Changes to a minibinder for D-ribose pyranase from Laribacter hongkongensis

Target sequence: MKKNGILNAPLSRVIAELGHTDYIVIADCGLPIPPGVERIDLALKPGLPAFLDTLELVLADMQVERAVFANEISQHNPVIEHAATSMLDGKPIGHVPHAEFKQLSRGARAVIRTGEASPYANVILYSGVIF

Starting binder sequence: GEAEVERIVGQIIDLAENNLDRRELDRLLRRLARATGGDVDRFQAAVGEIPEYLAENSPKKTQLRAYRMMATIVRDIRAELLAAAGVDPILDWQ

This is the structural model for those sequences.
């Protein structure tokens, strides 16, 4: 049994497999997940698991070099954006229109679906190197 | 009015920095929603002032405690405001 950290086996495996410039998406419950992209569906019910709890766990295990949000988060979900930005702790953050965010998700190694039921609570996390 | 909105924002900031409490935060955020006329866009704009202040003025631990608690309450209020306006909250961001 693992001592601590992420227990979800698909999520643990994906993080372990990431190479430089691979990326994953942590998504709210409503984001469309493209065909052919691995779906890691954690959603149990609206609000569970929360986006921020999932992000915190992933950031504790994944080397992230930069992140991307949809432009629309700033107006529609400033609380989530500020919290996620604080957790990213100075890593570069980009913004793109939500339509472009959805196009980028087609190339993700996986999309982690949370139960988050608030708008635009999605982030692209790009894998960095540990050296 | 705008004066009342800013007073409630200040009360929420004070609560977050000094004696964060979920029940009182819920009450103040619901007052804020009423003070903004039940308009989702005005409510979200007023809510956004709170993390802007805390990011500049408060320890990170204080910020994250407040943001986590606010996120759940604001989500519920937003859903209620949209429902009152006849909008499905989930369809709104697809």

All structures and binding outcomes here come from computational prediction, with nothing measured in a laboratory.

Round 1. Problem: The starting binder is the first template, meaning the best design so far. How does it respond to A55V+R68L? Solution: Predicted binding is essentially unchanged, so the template stays. In binder helix 4, L68 trades arginine's salt bridges with target D53 and E56 for nonpolar contact with target L52. In helix 3, position 55 only grazes target H82 with either side chain.

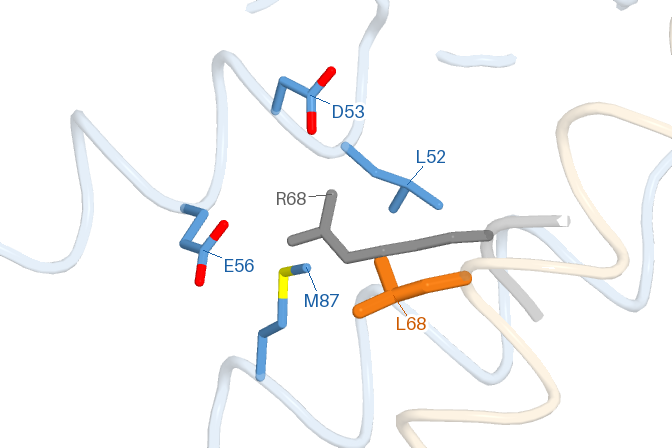
R68L near target L52, D53, E56 and M87, with the old side chain gray, the new one orange and target residues blue. In every panel, a dashed line is a polar contact in that particular model; the text goes by what most predictions agree on, which may be fewer bonds.

Round 2. Problem: What does W93Y do in the binder's C-terminal loop? Solution: Predicted affinity holds steady, and the change is dropped. Tryptophan lies against target D28 and the loop from A117 to Y120. Tyrosine hydrogen-bonds to target D28 and meets G30, L31, H98 and Y120, apparently an even exchange.

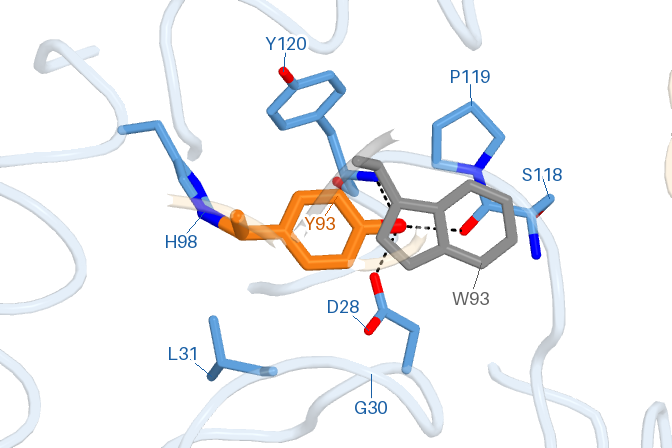
W93Y near target D28, G30, H98 and Y120, with the old binder overlaid on the new pose.

Round 3. Problem: R78K keeps a positive charge in helix 4. What follows? Solution: Predicted affinity falls, so the binder keeps R78. Arginine rests against target P119, whereas lysine hydrogen-bonds to the backbone of target H76. Arginine's longer reach and flat end may suit the proline ring better.

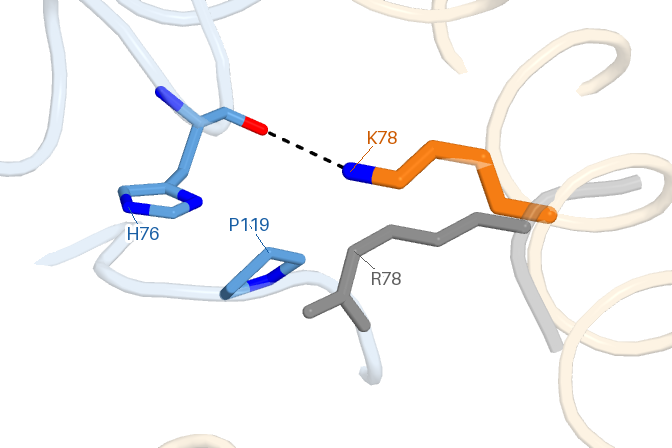
R78K with target H76 and P119.

Round 4. Problem: How does R68K fare in the same helix? Solution: The modelled interaction is about as strong as before, and the template stands. Lysine retains the salt bridge to target E56 but not to D53, suggesting that the full pair is dispensable.

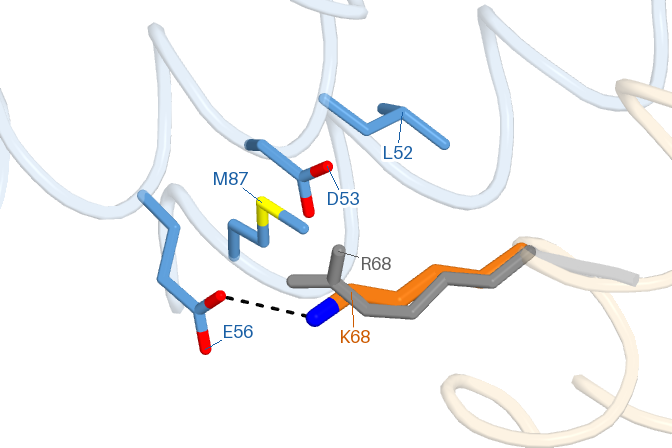
R68K beside target D53 and E56.

Round 5. Problem: What is the effect of G48H+Y67A, in helices 3 and 4? Solution: The modelled interface deteriorates sharply, and the pair is discarded. Binder Y67 covers target H82 and A83, while alanine scarcely reaches the surface. Binder H48 gains contact with target P78, but the hydrogen bond from binder Q44 to target H76 disappears. The lost ring is a plausible cause, though added bulk at position 48 could also matter.

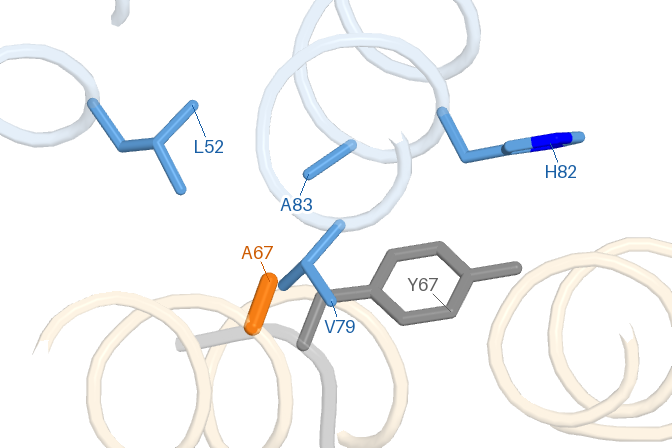
Y67A with target L52, V79, H82 and A83.

Round 6. Problem: L64Q puts a polar side chain in helix 4. What happens? Solution: Predicted binding barely moves, and leucine stays. A hydrogen bond to target S86 replaces nonpolar contacts with target A83 and M87, so this spot seems to accept either chemistry.

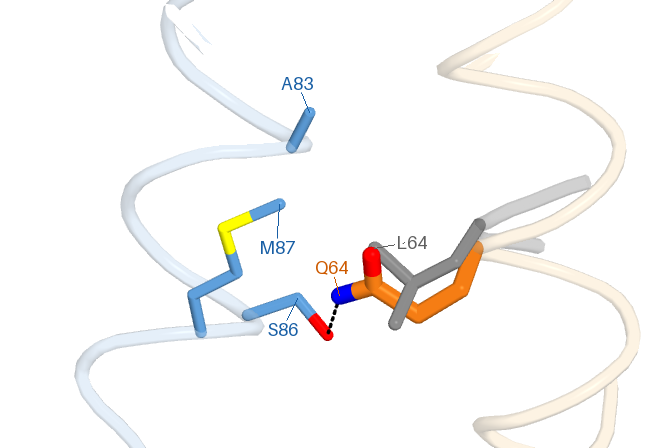
L64Q facing target A83, S86 and M87.

Round 7. Problem: What comes of removing an aromatic side chain with W93I? Solution: Predicted affinity is much the same, leaving the template in place. Isoleucine covers a smaller patch, target G30 and A117, and binder Q94 loses its backbone hydrogen bond to target K102. These tail contacts appear to contribute little.

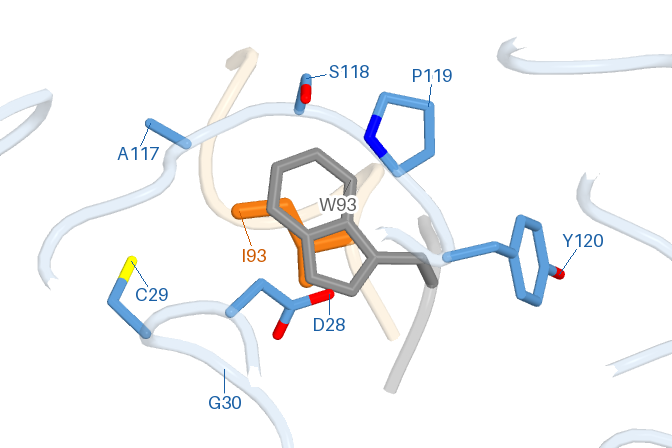
W93I between target D28 to G30 and A117 to Y120.

Round 8. Problem: V47F+M70F adds a phenylalanine to each of helices 3 and 4. What is the result? Solution: Predicted binding is greatly reduced, and neither change is kept. In the template, M70 sits against target V79 and V47 just brushes it. The variant cannot be placed reliably on the target, so crowding by the rings is only a guess.

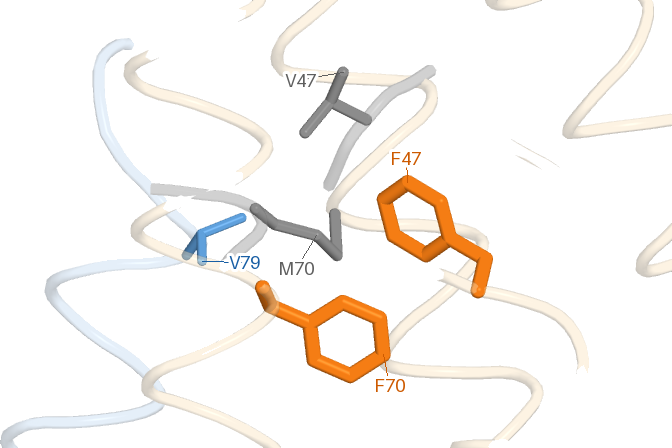
V47F+M70F with target V79.

Round 9. Problem: How does the binder respond to R68F? Solution: Predicted affinity rises greatly, and this becomes the template. The salt bridges to target D53 and E56 give way to a ring lying against both residues and against target L52 and M87. Since lysine, and leucine alongside A55V, make little difference, a broad aromatic face probably fits this partly hydrophobic patch better.

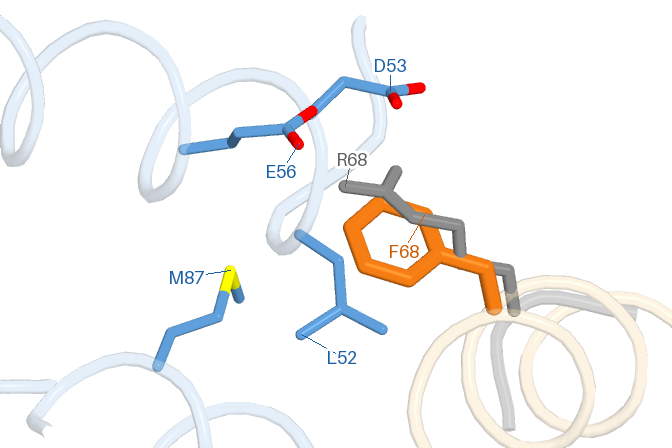
R68F among target L52, D53, E56 and M87.

Round 10. Problem: With F68 in the template, what does E52D do in helix 3? Solution: Predicted binding stays level, so glutamate remains. Aspartate hydrogen-bonds to target H82, which glutamate hardly contacts. Competition from water may leave such a bond with little net value.

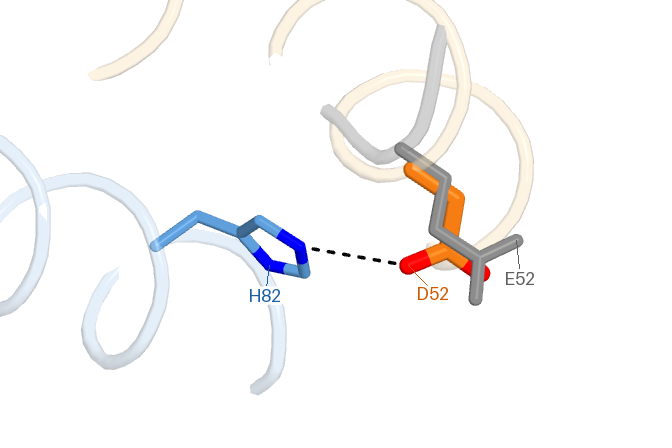
E52D next to target H82.

Round 11. Problem: What about P51V, one position earlier? Solution: The modelled interface improves, and V51 joins the template. Proline contacts target H82, while valine also reaches target P78 and V79, and binder Q63 gains a hydrogen bond to target S86. Wider nonpolar coverage may explain the gain, as may removing a proline from a helix.

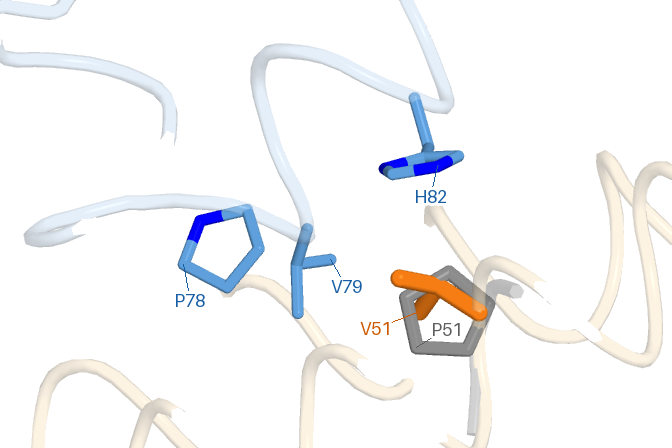
P51V with target P78, V79 and H82.

Round 12. Problem: D92S removes a charge from the binder's tail. What follows? Solution: There is no appreciable shift in predicted affinity, and the change is set aside. Aspartate only skims target H98, and serine finds no consistent partner, as befits a peripheral position.

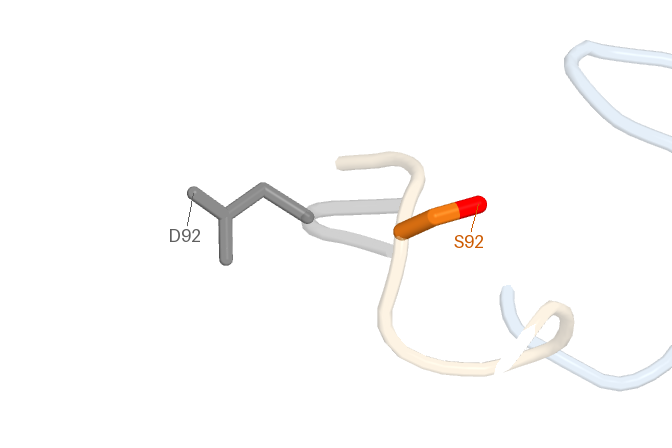
D92S with the old binder overlaid on the new pose and no target residue near enough to draw.

Round 13. Problem: How does E52N compare with the template? Solution: Predicted binding is about the same, so it is not adopted. Like aspartate, asparagine turns a marginal contact with target H82 into a hydrogen bond. Charged or neutral, that bond seems to add little.

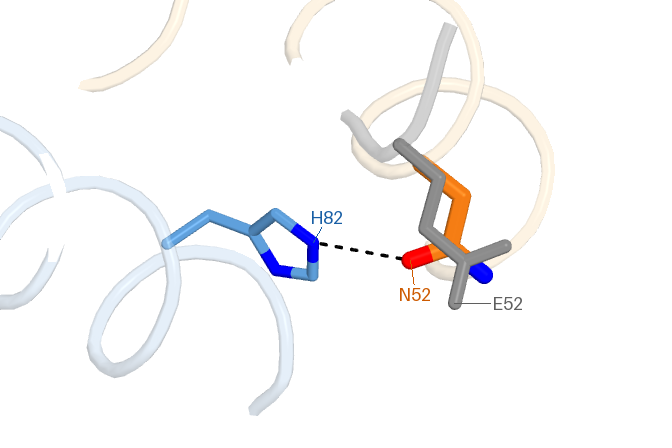
E52N beside target H82.

Round 14. Problem: What does Q44I+F68R do? Solution: The modelled interaction keeps roughly its strength, and the template is retained. In helix 3, I44 replaces a hydrogen bond to the target H76 backbone with packing against target H76 and P78. Binder R68 gives up target L52 and M87 for salt bridges with D53 and E56. A gain at position 44 might offset a loss at 68, but the pair cannot establish that.

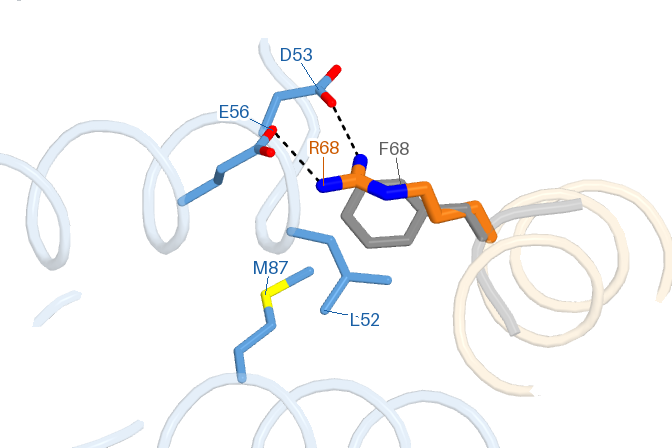
F68R with target L52, D53, E56 and M87.

Round 15. Problem: How does M70L+A71G affect things in helix 4? Solution: The modelled interaction gets much weaker, and the pair is rejected. Leucine still meets target V79, and glycine loses only faint contacts with target L52 and I80, so the contacts do not explain so large a drop. Glycine may loosen the helix, or leucine may fit less well than flexible methionine.

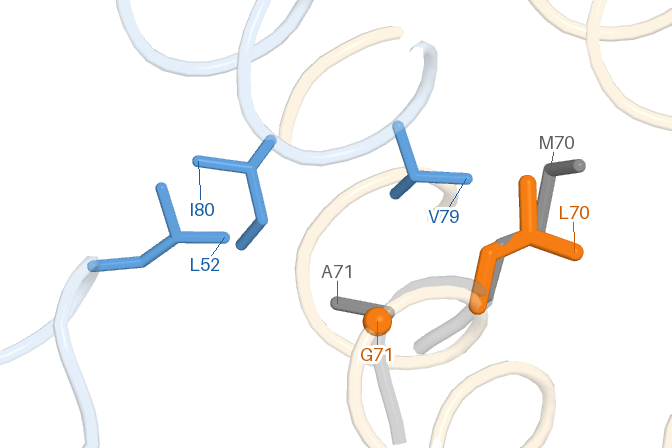
M70L+A71G near target L52, V79 and I80.

Round 16. Problem: What happens with V40A+W93S? Solution: Predicted affinity is little altered, and the template carries on. Binder position 40 has no lasting target contact either way. Serine loses tryptophan's contacts with target G30, A117 and S118, but touches P119 and Y120 and forms a backbone hydrogen bond with target H98. The tail again looks tolerant.

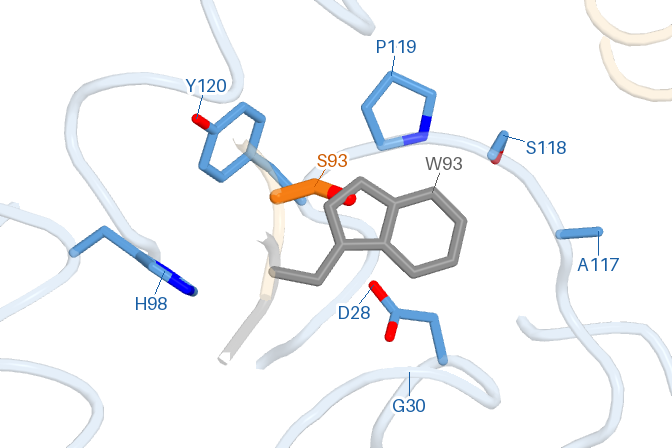
W93S near target G30, H98 and A117 to Y120.

Round 17. Problem: What is the effect of Q44I+A55G, both in helix 3? Solution: The pair is expected to enhance affinity, and both changes enter the template. Isoleucine again exchanges the hydrogen bond for packing against target H76 and P78, while glycine loses a slight contact with target H82. Binder F68 also picks up target E56. Nonpolar coverage by I44 is an appealing explanation, but neither change is tested alone.

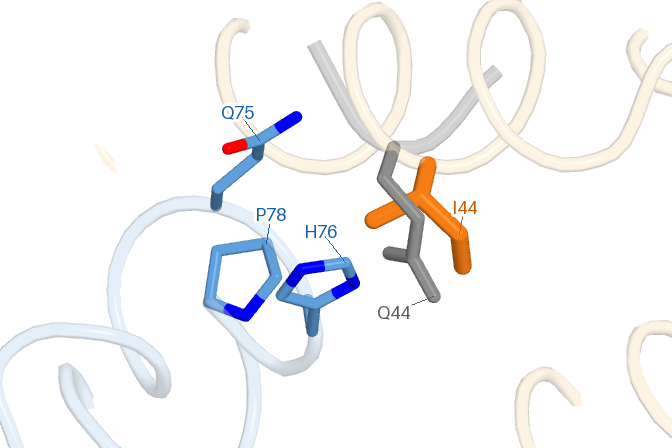
Q44I with target Q75, H76 and P78.

Round 18. Problem: How does this template respond to V51A+F68R? Solution: Predicted binding is nearly unchanged, so V51 and F68 stay. Alanine keeps target H82 but loses P78 and V79, and arginine swaps the ring's contacts for salt bridges to target D53 and E56. Binder Y67 now reaches target V79, which might compensate, but the contacts do not fully explain why giving up two earlier gains costs so little.

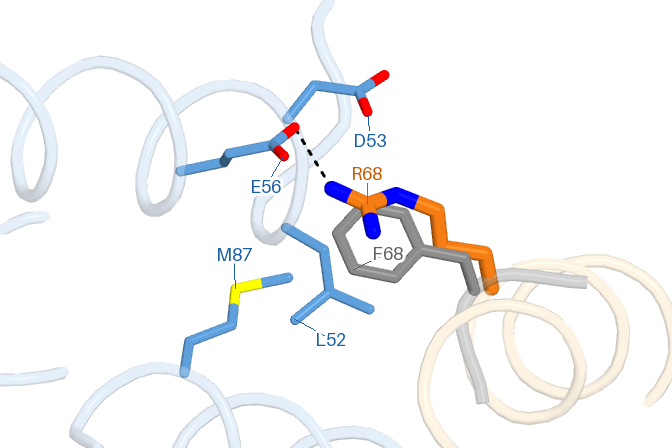
F68R amid target L52, D53, E56 and M87.

Round 19. Problem: G48S+A71Y enlarges two small binder residues. What results? Solution: Predicted affinity falls, and the pair is left out. Serine closes in on target P78, and tyrosine presses against target A50, L52, V79 and I80, where alanine makes at most light contact. Binder F68 loses target E56. The added bulk may disturb the neighboring fit, though either change could be responsible.

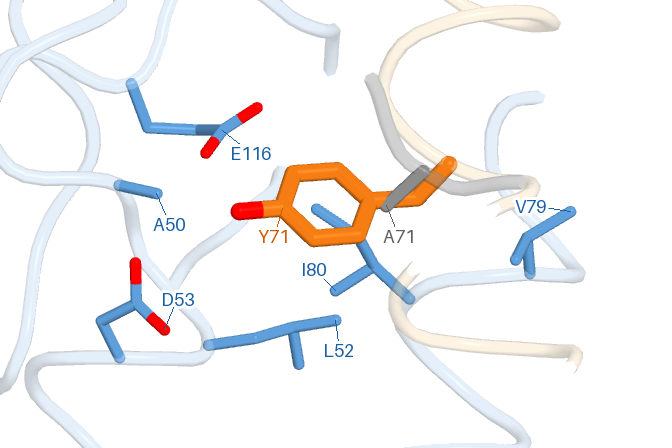
A71Y with target A50, L52, V79 and I80.

The best design overall is the template from round 17, carrying Q44I+P51V+A55G+R68F. Its interface is modelled with confidence, and its predicted binding is greatly improved over the start.

Final sequence: GEAEVERIVGQIIDLAENNLDRRELDRLLRRLARATGGDVDRFIAAVGEIVEYLGENSPKKTQLRAYFMMATIVRDIRAELLAAAGVDPILDWQ

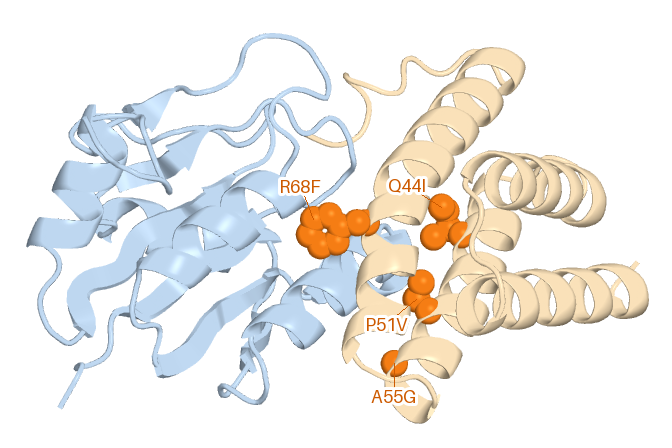
The final complex, with the target pale blue, the binder pale orange and side chains that differ from the start as orange spheres.

For this target, the predictions favor largely nonpolar coverage from binder helices 3 and 4. The clearest gains come from an aromatic F68 against target L52, E56 and M87, and a compact, branched V51 against target P78, V79 and H82, although a later template tolerates losing both. A hydrophobic I44 beside target H76 and P78 is favored together with binder G55.

The predictions also favor keeping binder R78 against target P119 and, on the evidence of paired changes, binder Y67 over target H82 and A83, binder M70 on target V79, and the binder's small G48 and A71. They argue against lysine at 78 and against the pairs that add bulk at 47 and 70 or at 48 and 71, combine H48 with loss of the Y67 ring, or combine L70 with G71. New hydrogen bonds from binder positions 52 and 64 bring no predicted gain, and the tail accepts quite different side chains at 92 and 93.